The binding site on this 4-fold beta flower domain-containing protein from Chloroflexota poses a mixed chemical problem. Its strands expose aliphatic and aromatic side chains among polar ones, while the adjoining loops carry charges of both signs. A nanobody must accommodate all of these with a few short loops of its own.

Target sequence: MRGLIDRKGEQIGYFVGDKLYTMDGEYTGRLEGEYIVNLAGERVWRVVGQGVYSLDQSETIGYISGAPLEHDD

Starting nanobody: QVQLVESGGGLVQPGGSLRLSCAASRSIDTNYRMGWYRQAPGKERESVASHFAALFLTYADSVKGRFTISRDNAKNTVYLQMNSLKPEDTAVYYCTTRNLSTDEESWGQGTQVTVSS

This is the structural model for those sequences.
């Protein structure tokens, strides 16, 4: 499973396939294209490579684990 | 800095319900973590519930199944629905925010919840 890691290095969730779960194992969102969406279908964050960003990409939220954080900037 | 104002506390009998509200002074969006803490007399402050980016809901084990955190971004407000209240839930409840970009935290002044017959 791939972890969702925040800026401080804390795992805040995990993916099984495209499905995102809380650390308690509750389904809470999913990858849809290059976006993480919530259960209401609202886009929450954008994924670029392993990086996870705010929707306007002005702020880094965290990354999806398995390798060091990589940015094209 | 975000200013936070809690409301909805009060005196309620065991088994009763209350709904706490926390109004924020500015837009709370996916860049903010919102949460509730509580502090009972003589005890350390403890996390009750948090709502992170409309994706992650966390609850203290002692409140799971009884409390529900939610948010209304149009009203810049976070709610804590408290059901099946017990005397052990008696505390001052604080609303908190954390800005995900800066890690700045803000705290409200608190609202008293008293569960007693």
């Amino acid at each position: 499973m791939r972890g969702l890691i925040d800026r401080k290095g804390e795992q805040i969730g995990y993916f099984v396939g495209d499905k995102l779960y809380t650390m308690d194992g509750e389904y809470t969102g999913r990858l849809e294209g290059e976006y993480i969406v919530n259960l209401a279908g609202e886009r929450v964050w954008r994924v670029v490579g392993q990086g996870v960003y705010s929707l306007d990409q002005s702020e880094t939220i965290g990354y999806i684990s398995g390798a060091p954080l990589e940015h094209d900037d | 800095q975000v200013q936070l104002v809690e409301s909805g506390g009060g005196l309620v009998q065991p088994g009763g319900s209350l709904r706490l509200s926390c109004a924020a002074s500015r837009s709370i969006d996916t860049n903010y973590r919102m949460g509730w803490y509580r502090q009972a007399p003589g005890k350390e402050r403890e996390s009750v519930a948090s709502h992170f980016a409309a994706l992650f809901l966390t609850y203290a084990d002692s409140v799971k199944g009884r409390f529900t955190i939610s948010r209304d971004n149009a009203k810049n407000t976070v709610y804590l629905q408290m059901n099946s209240l017990k005397p052990e839930d008696t505390a001052v409840y604080y609303c908190t925010t954390r800005n995900l970009s800066t890690d700045e935290e803000s705290w409200g002044q608190g609202t008293q919840v008293t569960v007693s017959s």

Residues are numbered sequentially along each chain, not by an antibody scheme. All structures and effects described here came from computation, and none was measured experimentally. Each variant was built on the current lead and compared with it. The first lead was the starting nanobody, which could not be placed reliably on the target.

## Variant 1: N31R

N31R, in CDR1, was predicted to be neutral. The swap replaced a short amide with a long, positively charged side chain, but the binding mode remained as uncertain as before. The starting design stayed the lead.

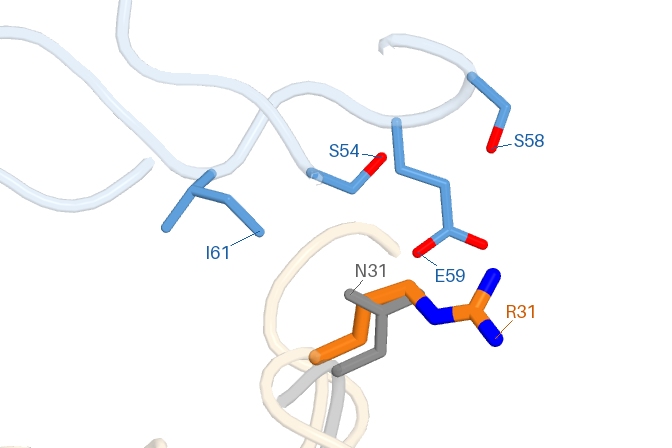
N31R near target Ser54, Glu59 and Ile61, with the old side chain in gray, the new one in orange and target residues in blue. Here and below, any dashes link polar atoms that lie close in one sampled model; the discussion ignores those that don't recur across predictions.

## Variant 2: N31R/N99R

N31R/N99R was predicted to stabilize the complex. A defined binding mode emerged, in which Arg31 lay against target Ser54 and Glu59, and both Arg31 and CDR3 Arg99 formed salt bridges with Glu59. Adding Arg99 made the difference, probably by helping to anchor the nanobody at this acidic loop, although it was never tested without Arg31. Both swaps were carried forward.

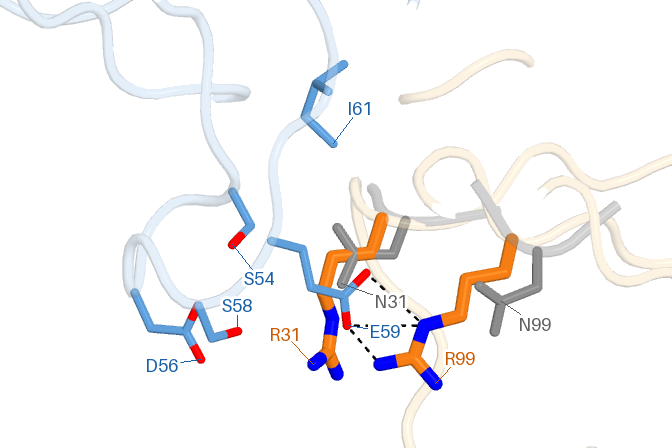
N31R/N99R with target Ser54, Asp56 and Glu59.

## Variant 3: F56N

With F56N, in CDR2, the modelled interaction became weaker. Phe56 had rested on target Ile12, Thr22 and Thr28, whereas the Asn56 variant had no dependable placement. A small amide presumably could not replace the ring's nonpolar surface.

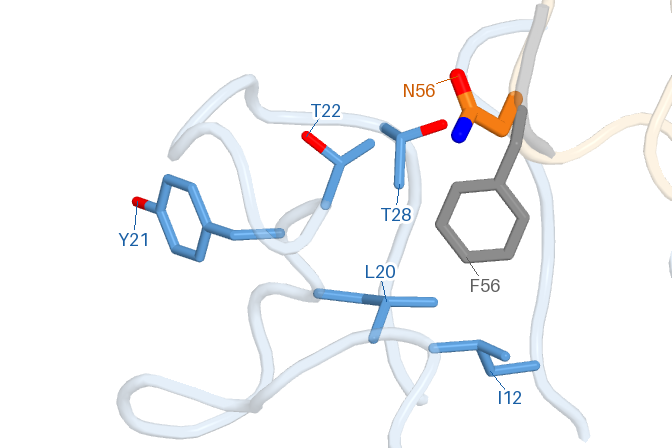
F56N with target Ile12, Thr22 and Thr28.

## Variant 4: R31D/A53S

The R31D/A53S variant was predicted to bind more weakly. In the lead, Arg31 paired with target Glu59 and CDR2 Ala53 touched target Trp45; after the swaps, the binding mode was unresolved. Aspartate may have been repelled by Glu59, and serine added polarity beside an aromatic ring, but the two effects could not be separated.

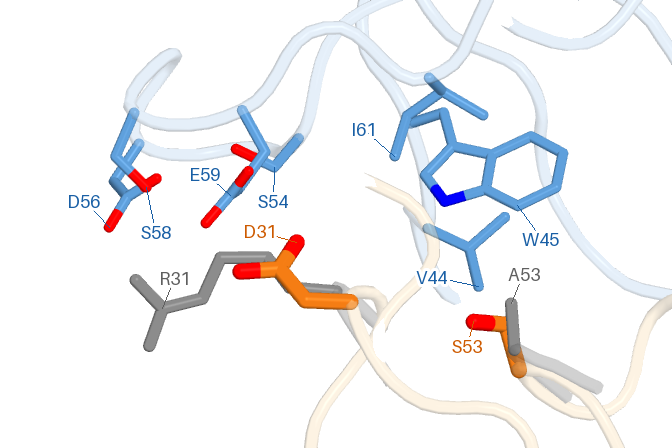
R31D/A53S with target Trp45, Ser54 and Glu59.

## Variant 5: D103W

D103W, in CDR3, was predicted to be beneficial. Asp103 had formed a salt bridge with target Lys8, which Trp103 exchanged for contact with both Arg7 and Lys8. An indole can lie along the hydrocarbon stems of basic side chains, and this broader contact may have outweighed the lost ion pair. Trp103 entered the lead.

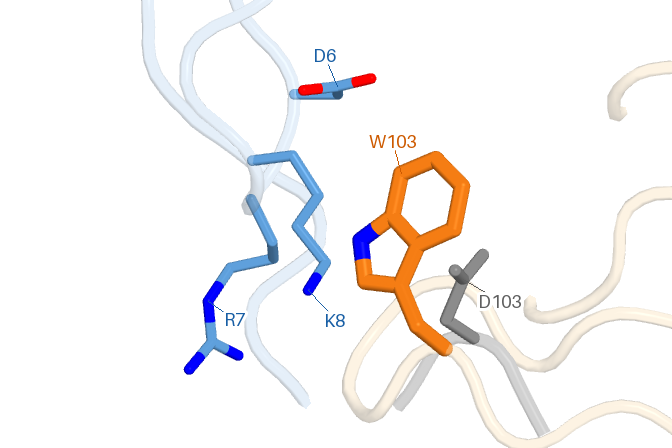
D103W with target Asp6, Arg7 and Lys8.

## Variant 6: T30N/R31N

T30N/R31N was predicted to destabilize the complex. In CDR1, Asn30 reproduced the contacts of Thr30, including hydrogen bonds to the backbone of target Val44 and to Trp45. Asn31, however, only grazed target Ser54, Glu59 and Ile61. The missing salt bridge to Glu59 was the likelier cause.

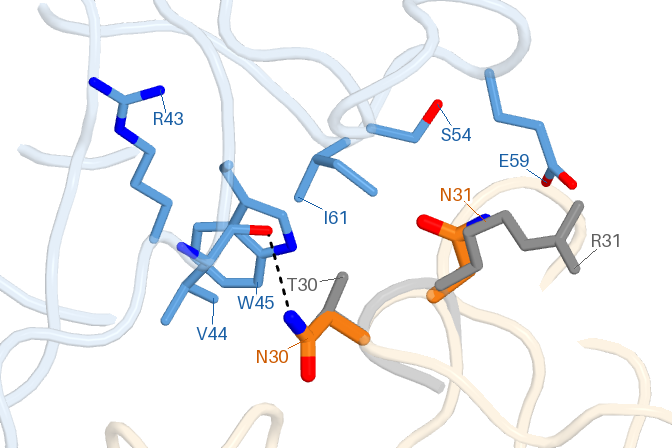
T30N/R31N with target Val44, Trp45 and Glu59.

## Variant 7: T30N/R31L

The modelled interaction weakened with T30N/R31L. Asn30 again preserved the threonine's contacts. Leu31 reached target Glu59 but offered it no counter-charge and lost contact with target Ser54, suggesting that nonpolar bulk was a poor substitute for arginine.

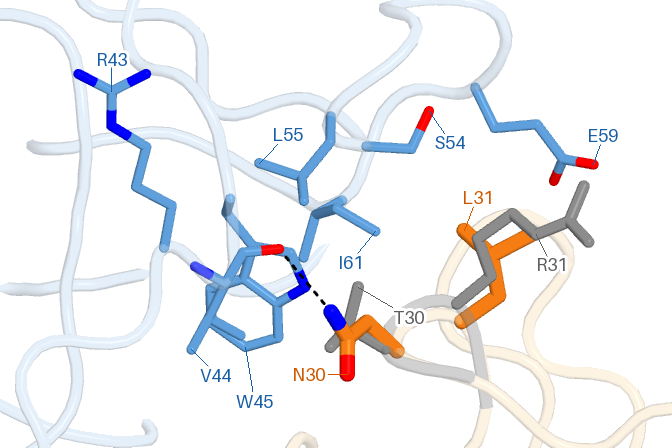
T30N/R31L with target Val44, Ser54 and Glu59.

## Variant 8: T30N

T30N alone was predicted to leave binding essentially unchanged. Asn30 kept its contact with target Val44 and its main-chain hydrogen bond to Trp45, although the bond to the Val44 backbone was absent in this model. This tolerance pointed to position 31 as the source of the two preceding losses. The lead retained Thr30.

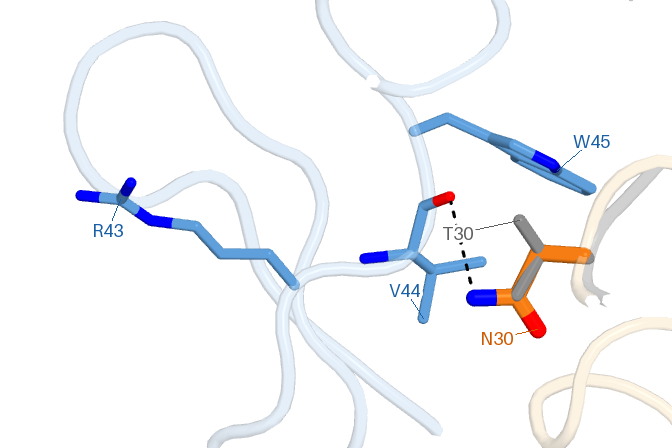
T30N with target Arg43, Val44 and Trp45.

## Variant 9: T30V/S101K

T30V/S101K was predicted to be strongly deleterious. Thr30 had hydrogen-bonded to the backbone of target Val44, while CDR3 Ser101 bonded to target Glu59 and, through its main chain, to Arg7. Both hydroxyls were removed, and no reliable complex was obtained. Valine cannot make a side-chain hydrogen bond, and lysine may have been too long despite its complementarity to Glu59; either could have been responsible.

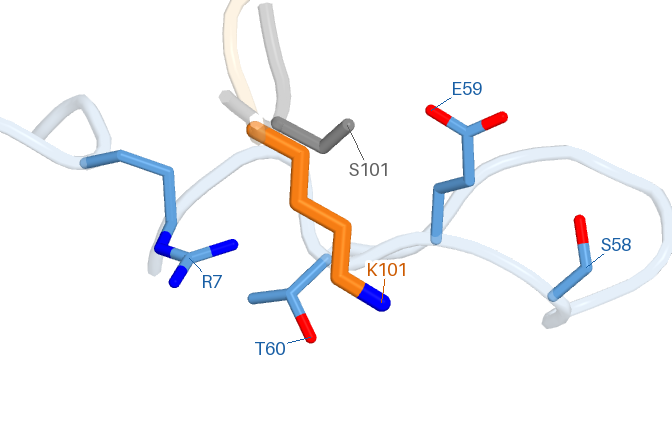
S101K, with the variant laid onto the earlier design's pose, near target Arg7 and Glu59.

## Variant 10: F56K

F56K was predicted to weaken binding. In the current lead, Phe56 contacted target Leu4, Ile12, Gly13, Thr22 and Trp45. Lys56 kept only Thr22 and gained a salt bridge with target Asp24, while neighboring binder Leu55 lost contact with target Ile36. The new ion pair apparently did not compensate for the lost hydrophobic packing.

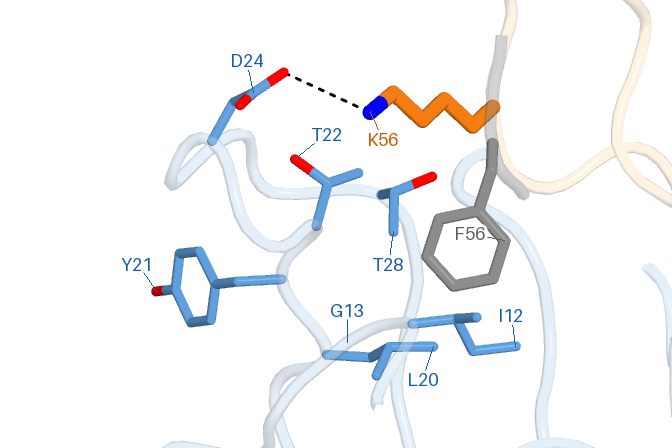
F56K with target Ile12, Thr22 and Asp24.

## Variant 11: R31E/A54V

For R31E/A54V, the modelled interaction became much weaker, and the nanobody no longer had a clear position. Glu31 replaced the arginine partner of target Glu59 with a like charge, a plausible source of repulsion. CDR2 Ala54 had only brushed target Asn38, and any effect of enlarging it to valine could not be isolated.

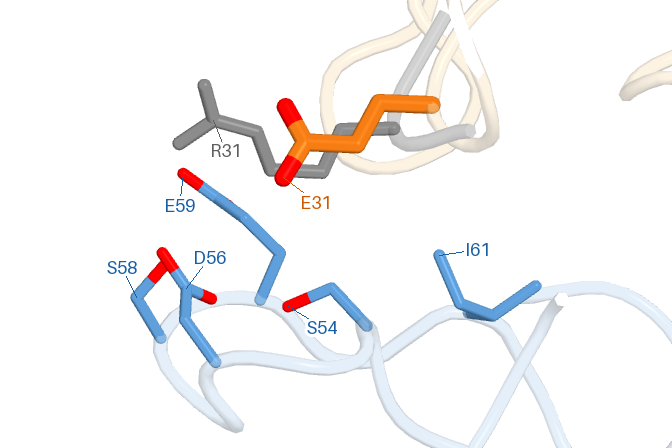
R31E with target Ser54, Asp56 and Glu59.

## Variant 12: T30I/L100W

T30I/L100W was predicted to destabilize the complex severely. In the lead, Thr30 bonded to the backbone of target Val44 and CDR3 Leu100 sat against target Ile61; the variant could not be positioned with any certainty. Loss of the hydroxyl, crowding by the larger side chains, or both may have contributed.

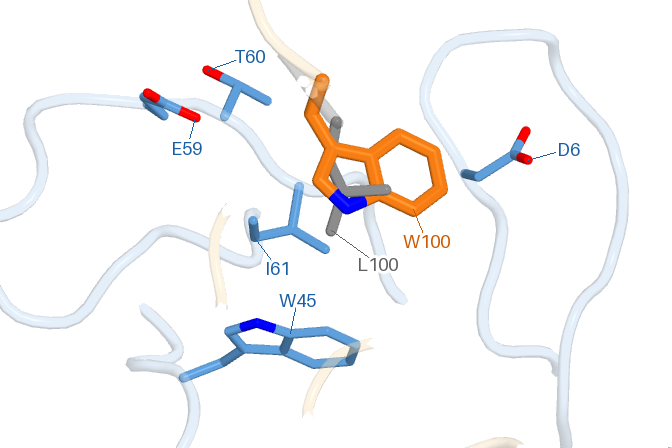
L100W with target Trp45, Glu59 and Ile61.

## Variant 13: F52L

With F52L, in CDR2, the nanobody was predicted to bind much more tightly. Phe52 had contacted target Ile12 and Trp45, and Leu52 retained only Trp45. The gains appeared nearby: binder Ala53 acquired a main-chain hydrogen bond to target Asn38 and contact with Val44, and binder Leu55 reached target Thr28. The smaller side chain probably let the loop settle closer to the strands. This variant became the lead.

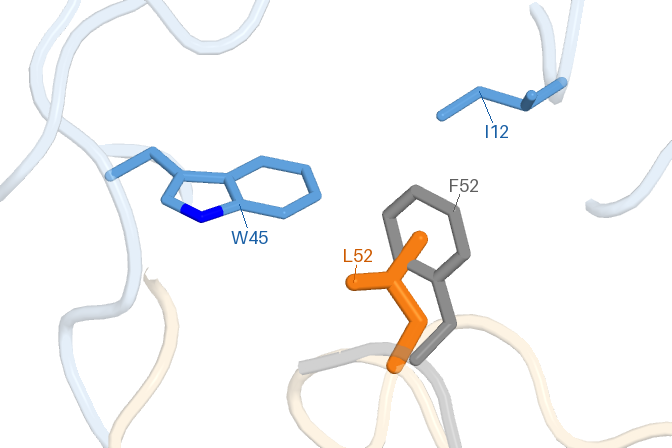
F52L with target Ile12 and Trp45.

## Variant 14: R99G/L100F

A large loss of stability was predicted for R99G/L100F. Phe100 added target Trp45 to the Ile61 contact made by leucine, but Gly99 gave up the Glu59 salt bridge and made no persistent contact. Binder Arg31 also lost its bridge to Glu59, Ala53 its bond to target Asn38, and Trp103 its contact with target Arg7. The disturbance thus spanned all three loops, though it could not be assigned to one swap.

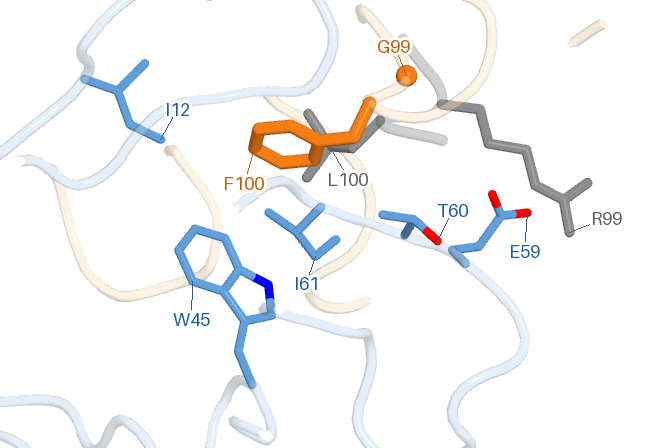
R99G/L100F with target Trp45, Glu59 and Ile61.

## Variant 15: L52E

L52E was predicted to be highly deleterious. Leu52 had lain against target Trp45, and with glutamate there the binding mode became indeterminate. Burying a carboxylate in this nonpolar region would probably carry a heavy desolvation cost.

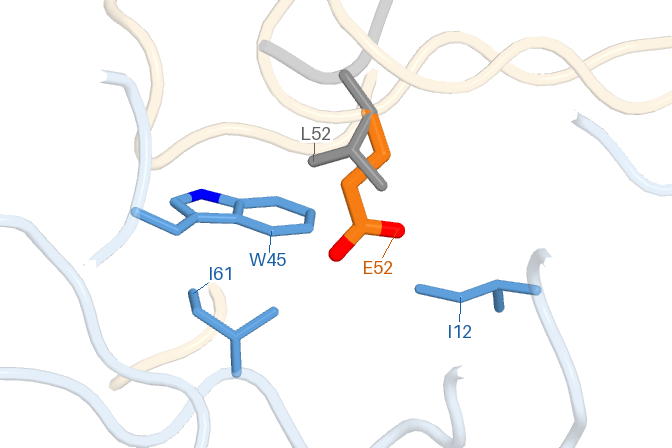
L52E with target Ile12, Trp45 and Ile61.

## Variant 16: W103D

The reversion W103D was predicted to be neutral. Trp103 had covered target Asp6, Arg7 and Lys8. Asp103 contacted only Lys8 and restored that salt bridge, while binder Arg98 came close to the like-charged Lys8. The earlier advantage of tryptophan was therefore not evident with Leu52 present, a difference the contacts did not explain. The lead kept Trp103.

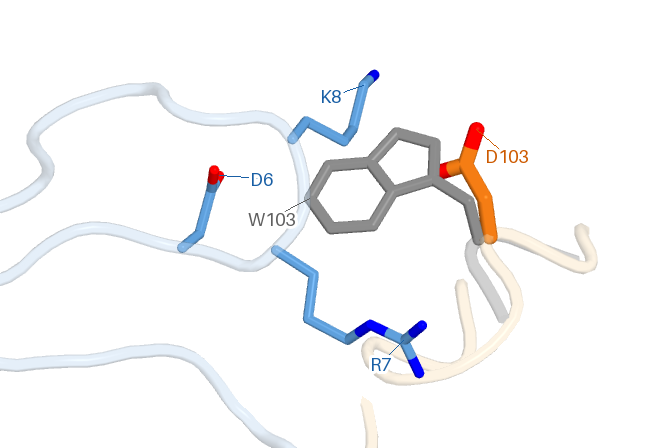
W103D with target Asp6, Arg7 and Lys8.

## Variant 17: T30I/F56Y

The T30I/F56Y variant was predicted to bind far more weakly, and it yielded no trustworthy placement. Ile30 lacked the hydroxyl with which threonine bonded to the backbone of target Val44. Tyr56 added one to a ring that had been surrounded by target Leu4, Ile12, Gly13, Leu20, Thr22 and Trp45. Either change could have been costly, and neither was tested alone.

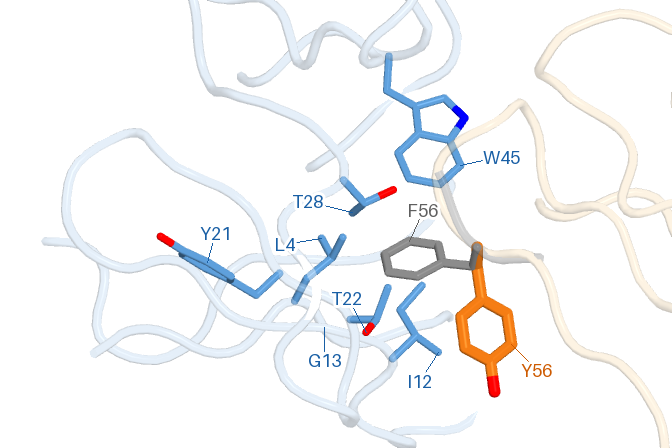
F56Y, with the variant laid onto the earlier design's pose, near target Leu4, Ile12, Thr22 and Trp45.

## Final design and site preferences

The best design was variant 13, carrying N31R/F52L/N99R/D103W. It was predicted to bind far more tightly than the starting nanobody, with a confidently modelled interface.

Final nanobody: QVQLVESGGGLVQPGGSLRLSCAASRSIDTRYRMGWYRQAPGKERESVASHLAALFLTYADSVKGRFTISRDNAKNTVYLQMNSLKPEDTAVYYCTTRRLSTWEESWGQGTQVTVSS

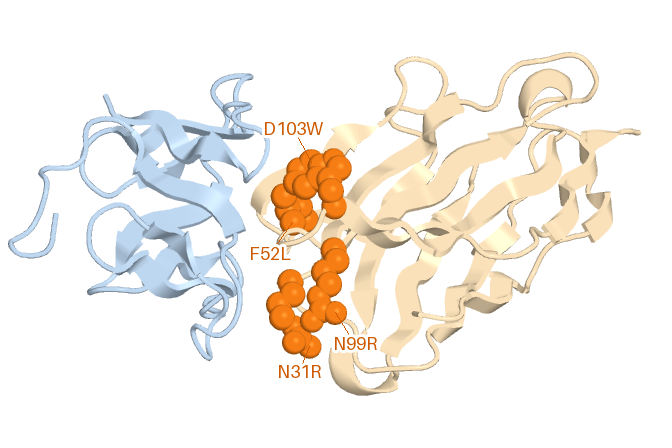
The final complex, with the target in pale blue, the binder in pale orange and side chains that differ from the start as orange spheres.

The predictions favored a nonpolar CDR2 against the target's strands. Binder position 52 did best with leucine beside target Trp45, ahead of phenylalanine and far ahead of glutamate. Position 56 favored phenylalanine over asparagine or lysine. Between them, Ala53 and Leu55 made main-chain hydrogen bonds to target Asn38 and Thr28, respectively, and Leu55 also covered target Leu20, Ile36, Val44 and Trp45.

At target Glu59, the models favored arginines at both binder positions 31 and 99, supported by a hydrogen bond from Ser101. Position 30 accepted threonine or asparagine beside target Val44, and position 103 ultimately accepted tryptophan or aspartate beside target Lys8.

The predictions argued against polar or charged replacements in the hydrophobic CDR2 patch, and against removing or reversing the positive charges facing Glu59. Valine or isoleucine at binder position 30 and aromatic residues in place of Leu100 also appeared only in much poorer variants, but always with a second swap, so those cautions are less certain.